Nanobody mutations against a MoaD/ThiS family protein

Our target was a protein of the MoaD/ThiS family. Its binding site combined a nonpolar, proline-rich patch with neighboring strands and loops bearing charged side chains.

The target sequence: MREFSEQPRSSQQVPQFRIPGPLRNLSGGQPVVEVQAEDLRGAIDALDGLHPGFRGRLLDDQGEPREFVNLFLNEDDVRLGDGLASKLKATDEIAIVPAVAGGA

The starting nanobody: QLQLVETGGGLVKPGGSLRLSCVVSGFTSRISENAWVRQAPGKELEWVSDIFPISGATYYADSVKGRFTISTDNAKNTLYLQMSSLKPEDTAVYYCARLDLLSRGGKDYWGQGTQVTVSS

Computed backbone of the complex, before any changes:
């Protein structure tokens, strides 16, 4: 008789993107995408590597967040802090929130 | 405990209109998404329309732009989807959803769904 031992997958926490509904066609329908990166720019690069198209949706030609997109690191709007240079911890959650451009 | 209840589905002829309602009871999160999501027979979920309270942004899938309007009535804690110029391909179960965008492993709250059937 063969016996299979299954270990519960150890929880190796990595930063997570929370993908809003309008963008889930880019992530294959996944609401959450895990990425390995040291800062938010690296996380966006990793996200685009897994699901091509995200960089263009999130960043403009100058590599800055588009005016129609807000990025939150946990509960903090990254524009009020270190922006794309924000360092990431394994427990961090990055929310992509569509925004209305208020005249810019 | 958050509860979502959809109403307003039914059978309608092509070109007709329906208004879906979703009554939301419970806590309102600052960073959230309120959505209508549908699933046609044998198909994957399709995000139909969203509203993001913190930014005021709305979204419509290309398949419904110009025909569907999402709205809220905060006094009644109700999310609406006004559907017009309905087509047979709009036939689906329509779910309302409330998503916490910043809770790791955070809960997505879904209604039970309401059937919309567009047929002559």
């Amino acid at each position: 008789m063969r016996e299979f031992s299954e270990q519960p997958r150890s929880s190796q926490q990595v930063p997570q993107f929370r993908i809003p509904g309008p963008l889930r066609n880019l992530s294959g329908g996944q609401p959450v995408v895990e990425v390995q990166a040291e800062d938010l720019r690296g996380a966006i690069d990793a996200l685009d590597g897994l699901h091509p198209g995200f960089r263009g949706r999130l960043l403009d030609d100058q590599g800055e967040p588009r005016e129609f997109v807000n990025l939150f690191l946990n509960e903090d709007d990254v524009r009020l802090g270190d922006g794309l240079a924000s360092k990431l911890k394994a427990t961090d959650e990055i929310a992509i929130v569509p925004a209305v451009a208020g005249g810019a | 405990q958050l509860q979502l209840v959809e109403t307003g589905g039914g059978l309608v002829k092509p070109g007709g209109s329906l208004r879906l309602s979703c009554v939301v009871s419970g806590f309102t999160s600052r960073i959230s998404e309120n959505a209508w999501v549908r699933q046609a027979p044998g198909k994957e979920l399709e995000w139909v329309s969203d509203i993001f309270p913190i930014s005021g942004a709305t979204y419509y899938a290309d398949s419904v732009k110009g025909r569907f309007t999402i709205s809220t009535d905060n006094a009644k804690n109700t999310l609406y989807l006004q559907m017009s110029s309905l087509k047979p391909e709009d036939t689906a179960v329509y779910y309302c959803a409330r998503l916490d965008l910043l809770s790791r492993g955070g809960k997505d709250y879904w209604g039970q769904g309401t059937q919309v059937t567009v047929s002559s």

Numbering ran sequentially along each chain, without an antibody scheme. At the start, the binder's CDR2 loop lay against target Pro20, Pro22 and Val97 through Ala99. CDR1 reached target Gly21 and Phe72, while CDR3 met target Arg18, Glu75 and Glu93. None of these nanobodies was made or tested, so all structures and binding effects were computed. Each trial was compared with the baseline, the best design up to that point.

1. E33V/L102H was predicted to impair binding severely. Binder Glu33 had rested on target Pro20 and hydrogen-bonded to the Gly21 backbone, while binder Leu102 lay against target Asn74 and Glu75. Valine's side chain could not make that bond, and histidine was more polar than leucine. But the variant could not be placed reliably, and neither mutation could be blamed alone.

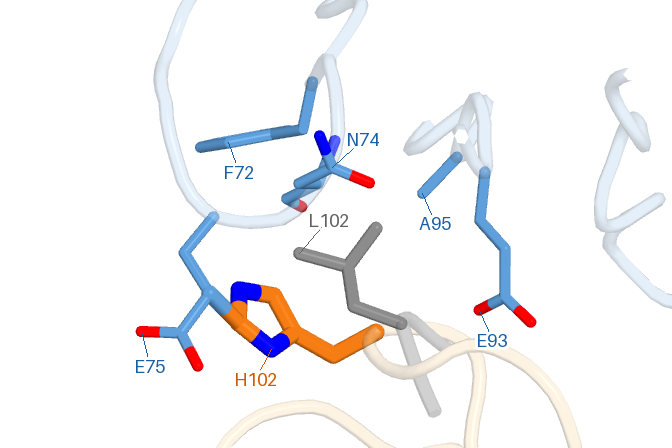
L102H near target Asn74, Glu75 and Glu93, with the old side chain gray, the new one orange and target residues blue. Only one of the repeated predictions is pictured each time, with dashes for its possible hydrogen bonds; the text follows the consensus of the predictions, so the two can differ.

2. A57I was expected to hurt. The binder's small Ala57 had nestled against target Pro98 and Ala99, and with isoleucine no dependable arrangement emerged. The larger, branched side chain may have fitted poorly there.

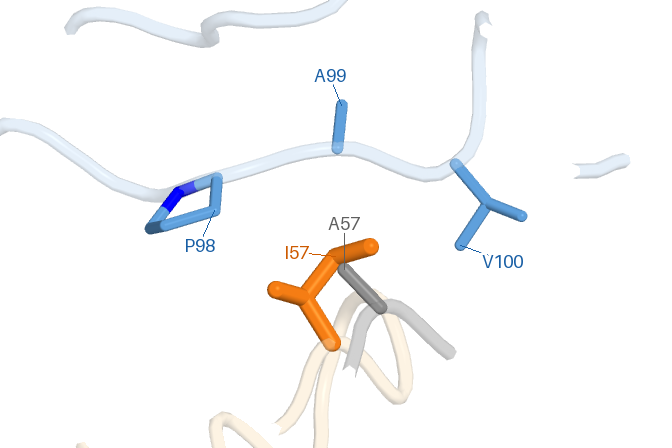
A57I beside target Pro98, Ala99 and Val100.

3. S55T/A57S left predicted binding about the same. Binder Thr55 preserved the hydrogen bond to the target's Pro98 backbone and added contact with Val97 and Ala99. Binder Ser57 kept alanine's contacts and bonded to that same backbone. The extra bond may only have repaid the cost of taking a hydroxyl out of water, and the baseline stayed.

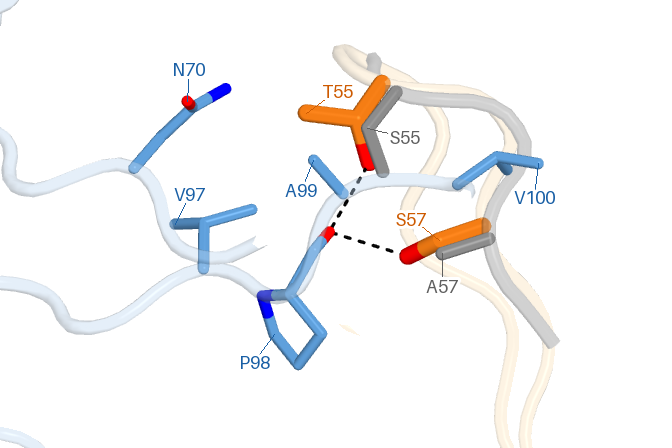
S55T/A57S alongside target Val97, Pro98 and Ala99.

4. Y59F/L99Y was predicted to stabilize the complex and became the baseline. Binder Leu99 had only grazed target Arg18 and Arg24, whereas tyrosine hydrogen-bonded to Arg18. Binder Phe59 stayed on target Pro22 and reached Pro98, a natural pairing of aromatic and proline rings. Elsewhere, binder Glu33 gained a salt bridge to target Arg24, while binder Trp47 and Asp50 lost contacts. Either mutation could have supplied the benefit.

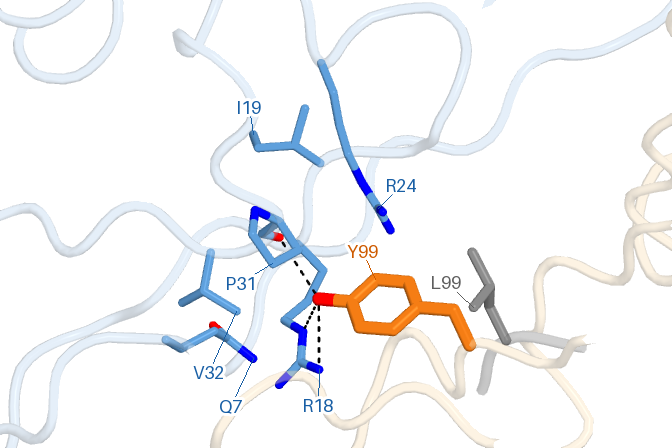
L99Y among target Arg18, Arg24 and Pro31.

5. With I31E/S103W, binding was predicted to be greatly impaired. Binder Ile31 had leaned on target Phe72 and Glu75, and binder Ser103 had hardly reached the target. No trustworthy structure resulted. A negative charge beside target Glu75 was one plausible problem and tryptophan's bulk another, but the trial could not separate them.

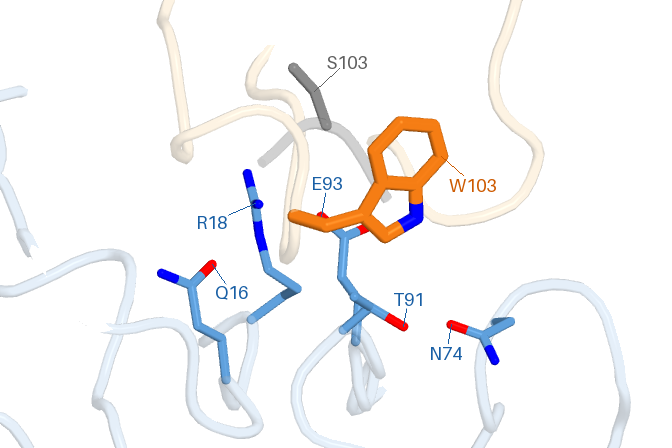
S103W laid onto the earlier design's pose, near target Arg18, Asn74 and Glu93.

6. A57S, this time alone, was predicted to destabilize the complex. Alanine's fit against target Pro98 and Ala99 gave way to an uncertain binding geometry, suggesting that a plain methyl suited this nonpolar spot. Serine had been tolerated in trial 3, but alongside S55T and on a different baseline.

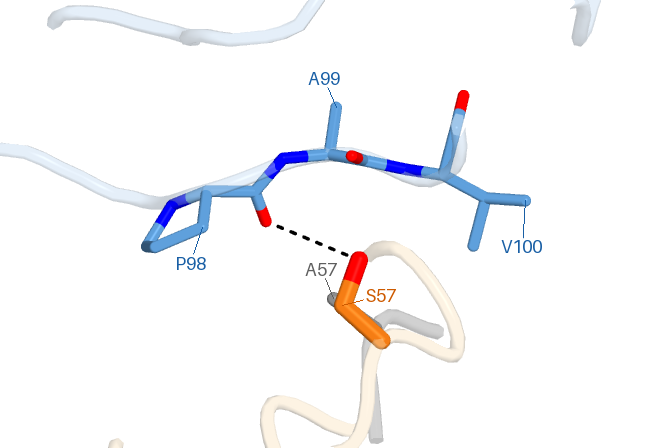
A57S next to target Pro98, Ala99 and Val100.

7. F52I was expected to hurt badly. Binder Phe52 had spanned target Pro20, Pro22, Val97 and Pro98, and the variant had no convincing placement. Isoleucine was also hydrophobic, so the broad, flat ring was probably what mattered for bridging those two stretches of the target.

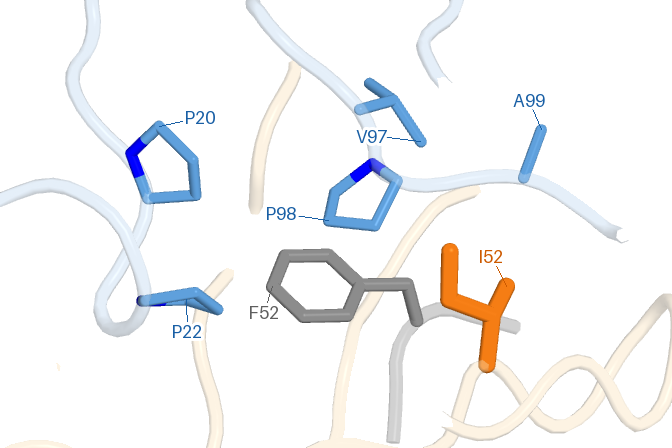
F52I amid target Pro20, Pro22, Val97 and Pro98.

8. R104G was predicted to improve binding and was carried forward. Binder Arg104 had bonded to the backbones of target Val14 and Asp92 and touched Gln16 and Glu93. Glycine gave up the side-chain contacts, but its backbone kept a bond to target Glu93 and added one to Arg18. Binder Asp108 replaced Glu33 as the salt-bridge partner of target Arg24, and binder Ile54 left target Phe72. Glycine's flexibility may have let CDR3 settle more comfortably.

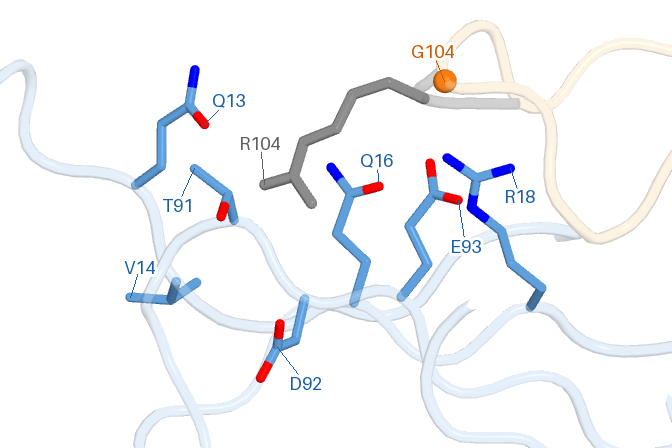
R104G with target Val14, Gln16, Arg18, Asp92 and Glu93.

9. L101F/S103K was predicted to destabilize the complex sharply. Binder Phe101 touched target Arg18 and Ala95, just as leucine had. Binder Lys103, however, lost serine's backbone bond to target Arg18 and merely brushed Asn74 and Glu75. The nanobody shifted, gaining some contacts but pulling its Tyr99 off target Arg24 and Pro31. That loss may have been costly, whichever mutation caused it.

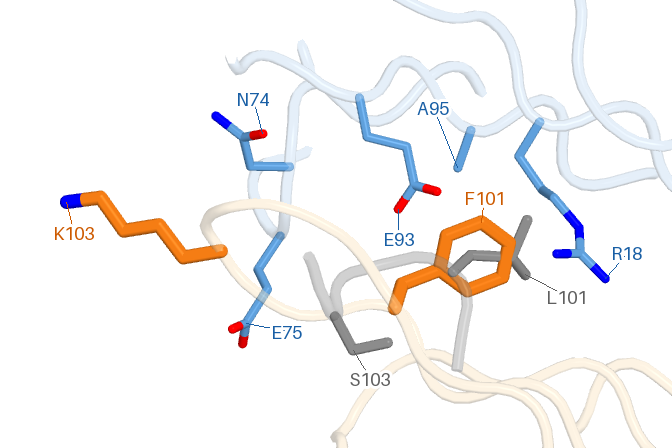
L101F/S103K near target Arg18, Glu75 and Ala95, with the old binder laid onto the new pose.

10. Y99W was predicted to impair binding. In this baseline, binder Tyr99 lay against target Arg24 and Pro31 and hydrogen-bonded to the Pro31 backbone. Tryptophan leaned on target Arg18 instead, and binder Asp108 lost its salt bridge to target Arg24. The larger ring apparently could not reproduce tyrosine's combination of fit and hydrogen bonding.

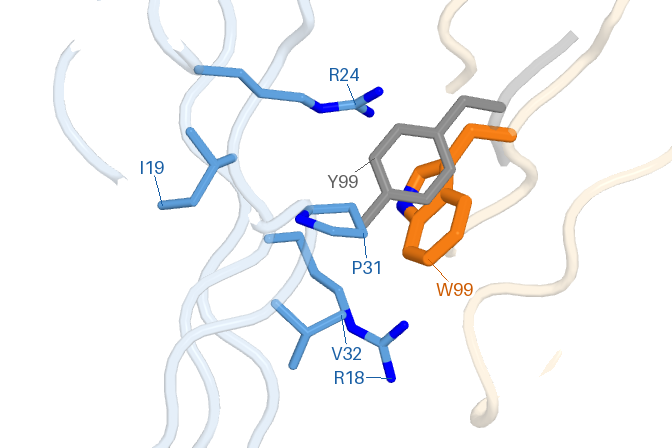
Y99W among target Arg18, Arg24 and Pro31.

11. S103F was expected to help, and it joined the baseline. Binder Ser103 had made a backbone bond to target Arg18. Phenylalanine's backbone bonded to target Glu93 instead, and the residue settled against Glu75, while binder Ile54 regained target Phe72. The ring plausibly covered the nonpolar stem of the glutamate, since even a charged residue offered some surface for packing.

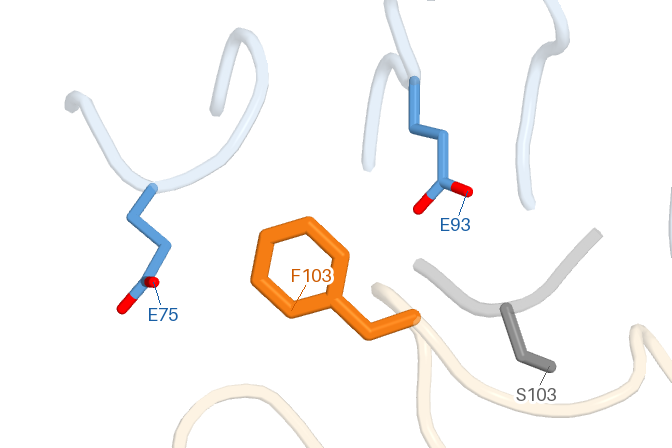
S103F beside target Glu75 and Glu93, with the old binder laid onto the new pose.

12. The prediction for G106E was a destabilized complex. Binder Gly106 had skimmed target Arg18, Pro31 and Val32, and glutamate made only faint contact with target Pro8 and Arg9. Those marginal contacts did not explain the result.

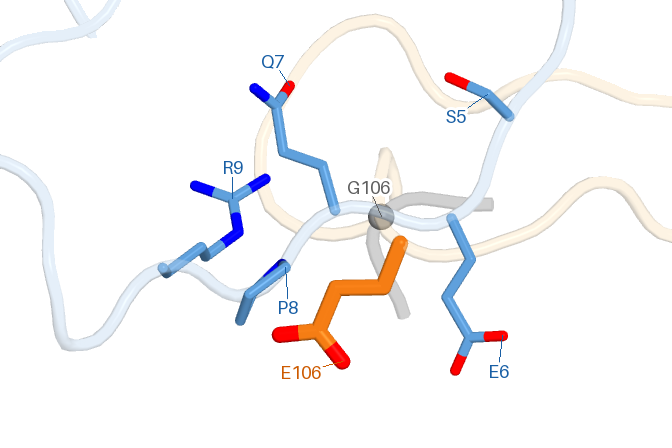
G106E near target Pro8 and Arg9, with the old binder laid onto the new pose.

13. G104D was expected to hurt a great deal. Binder Gly104 now only grazed target Arg18, and aspartate scarcely reached target Ser5. Next door, binder Phe103 lost its hold on target Glu75. A side chain here may have restricted the loop, with negative charge perhaps an added burden near the target's glutamates.

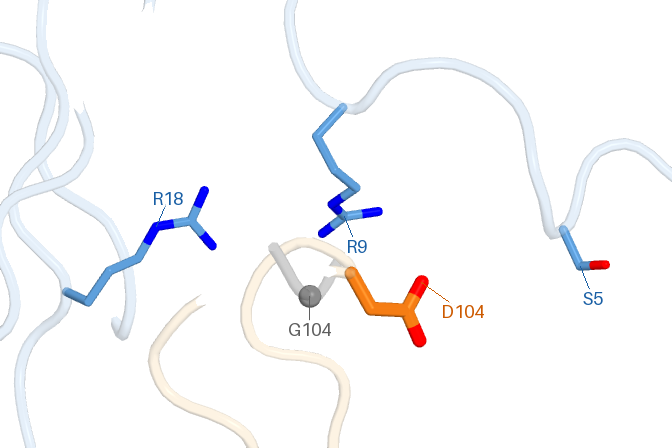
G104D with target Ser5, Arg9 and Arg18.

14. F59I/F103K was predicted to impair binding. Binder Ile59 retained target Pro98 and added Pro22. Binder Lys103 kept the backbone bond to target Glu93 but lost the packing against Glu75, forming no salt bridge despite its opposite charge. The loss of either aromatic ring could have been responsible.

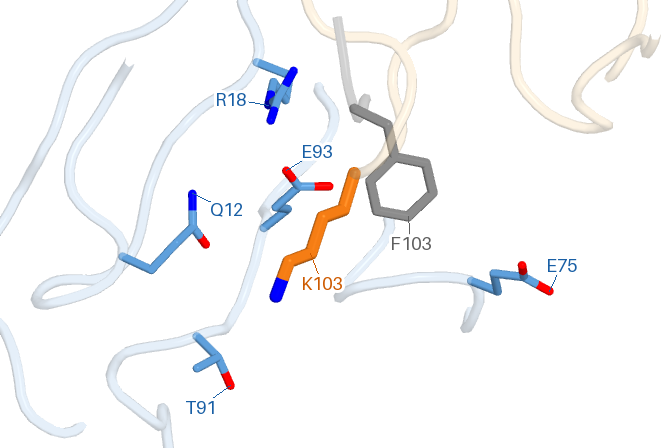
F103K near target Arg18, Glu75 and Glu93.

15. For Y99F/G104S, the complex was predicted to be strongly destabilized. Without its hydroxyl, binder residue 99 lost the bond to target Pro31 and all steady contact, while binder Ser104, like glycine, hardly met the target. The nanobody moved, separating its Leu101 from target Pro20 and its Phe103 from target Glu75 and Glu93. Both the missing hydroxyl and a stiffer loop may have contributed.

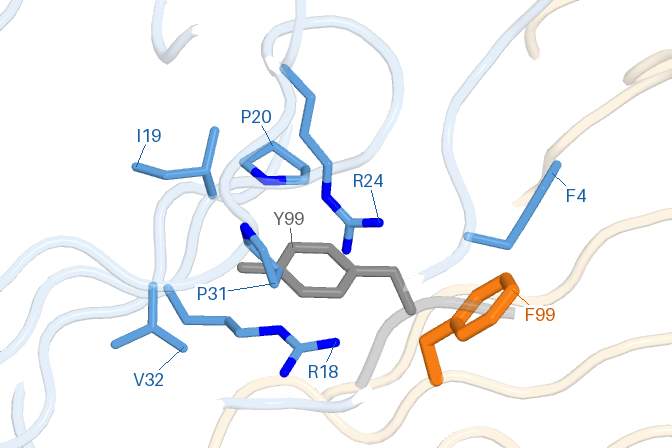
Y99F with target Pro20, Arg24 and Pro31.

16. T58I/Y99F was predicted to impair binding severely. Binder residue 58 made no lasting target contact before or after. Binder Phe99 sat against target Arg18, Arg24 and Pro31 but lacked tyrosine's hydrogen bond, and again the nanobody shifted and its Leu101 left target Pro20. This pointed toward the hydroxyl, although an indirect effect of T58I remained possible.

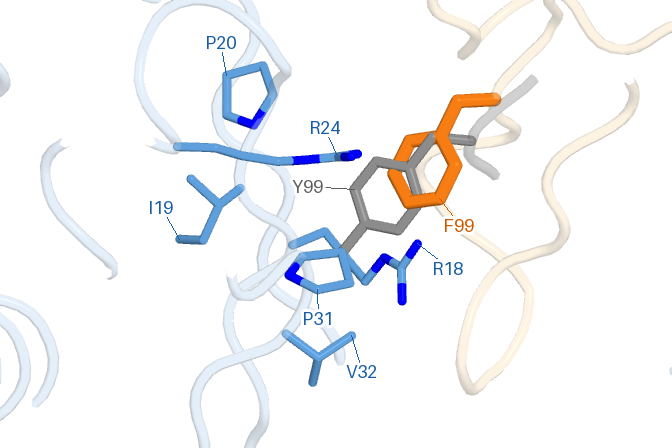
Y99F among target Arg18, Arg24, Pro31 and Val32.

The best design overall came from trial 11 and carried Y59F/L99Y/S103F/R104G. It was predicted to bind far better than the starting nanobody, with a confidently modelled interface.

Its sequence: QLQLVETGGGLVKPGGSLRLSCVVSGFTSRISENAWVRQAPGKELEWVSDIFPISGATFYADSVKGRFTISTDNAKNTLYLQMSSLKPEDTAVYYCARYDLLFGGGKDYWGQGTQVTVSS

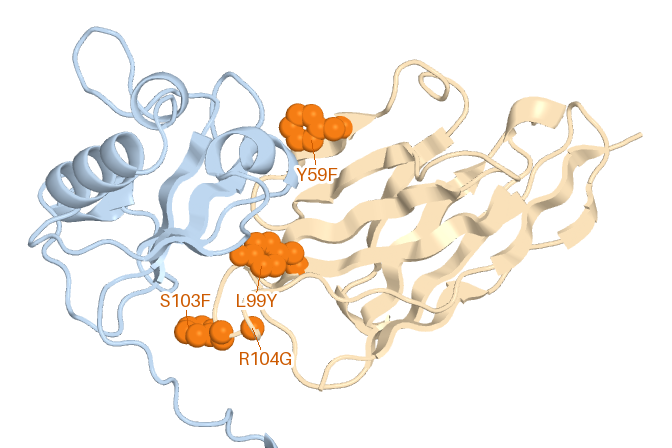
The whole final complex, with the target pale blue, the binder pale orange and side chains that differ from the start as orange spheres.

So what did this target want from a binder? On the proline-rich patch, the predictions favored an aromatic ring at binder position 52, a small alanine at 57 and phenylalanine at 59, though 59 was never changed alone. Around them, binder Glu33 and Ser55 bonded to the target backbone, and binder Ile31 and Ile54 covered target Phe72.

In CDR3, the predictions favored tyrosine at 99, packed against target Arg24 and bonded to the Pro31 backbone, along with phenylalanine at 103 against target Glu75 and glycine at 104. Binder Leu101 and Leu102 supplied further packing, and binder Asp108 paired with target Arg24.

The predictions argued against losing the ring at binder position 52, enlarging 57, replacing Tyr99, or putting acidic side chains at 104 or 106. Lysine at 103, tried only in pairs, also fared poorly despite the target's nearby glutamates. Overall, they seemed to favor well-fitted rings and a flexible CDR3 over added charge.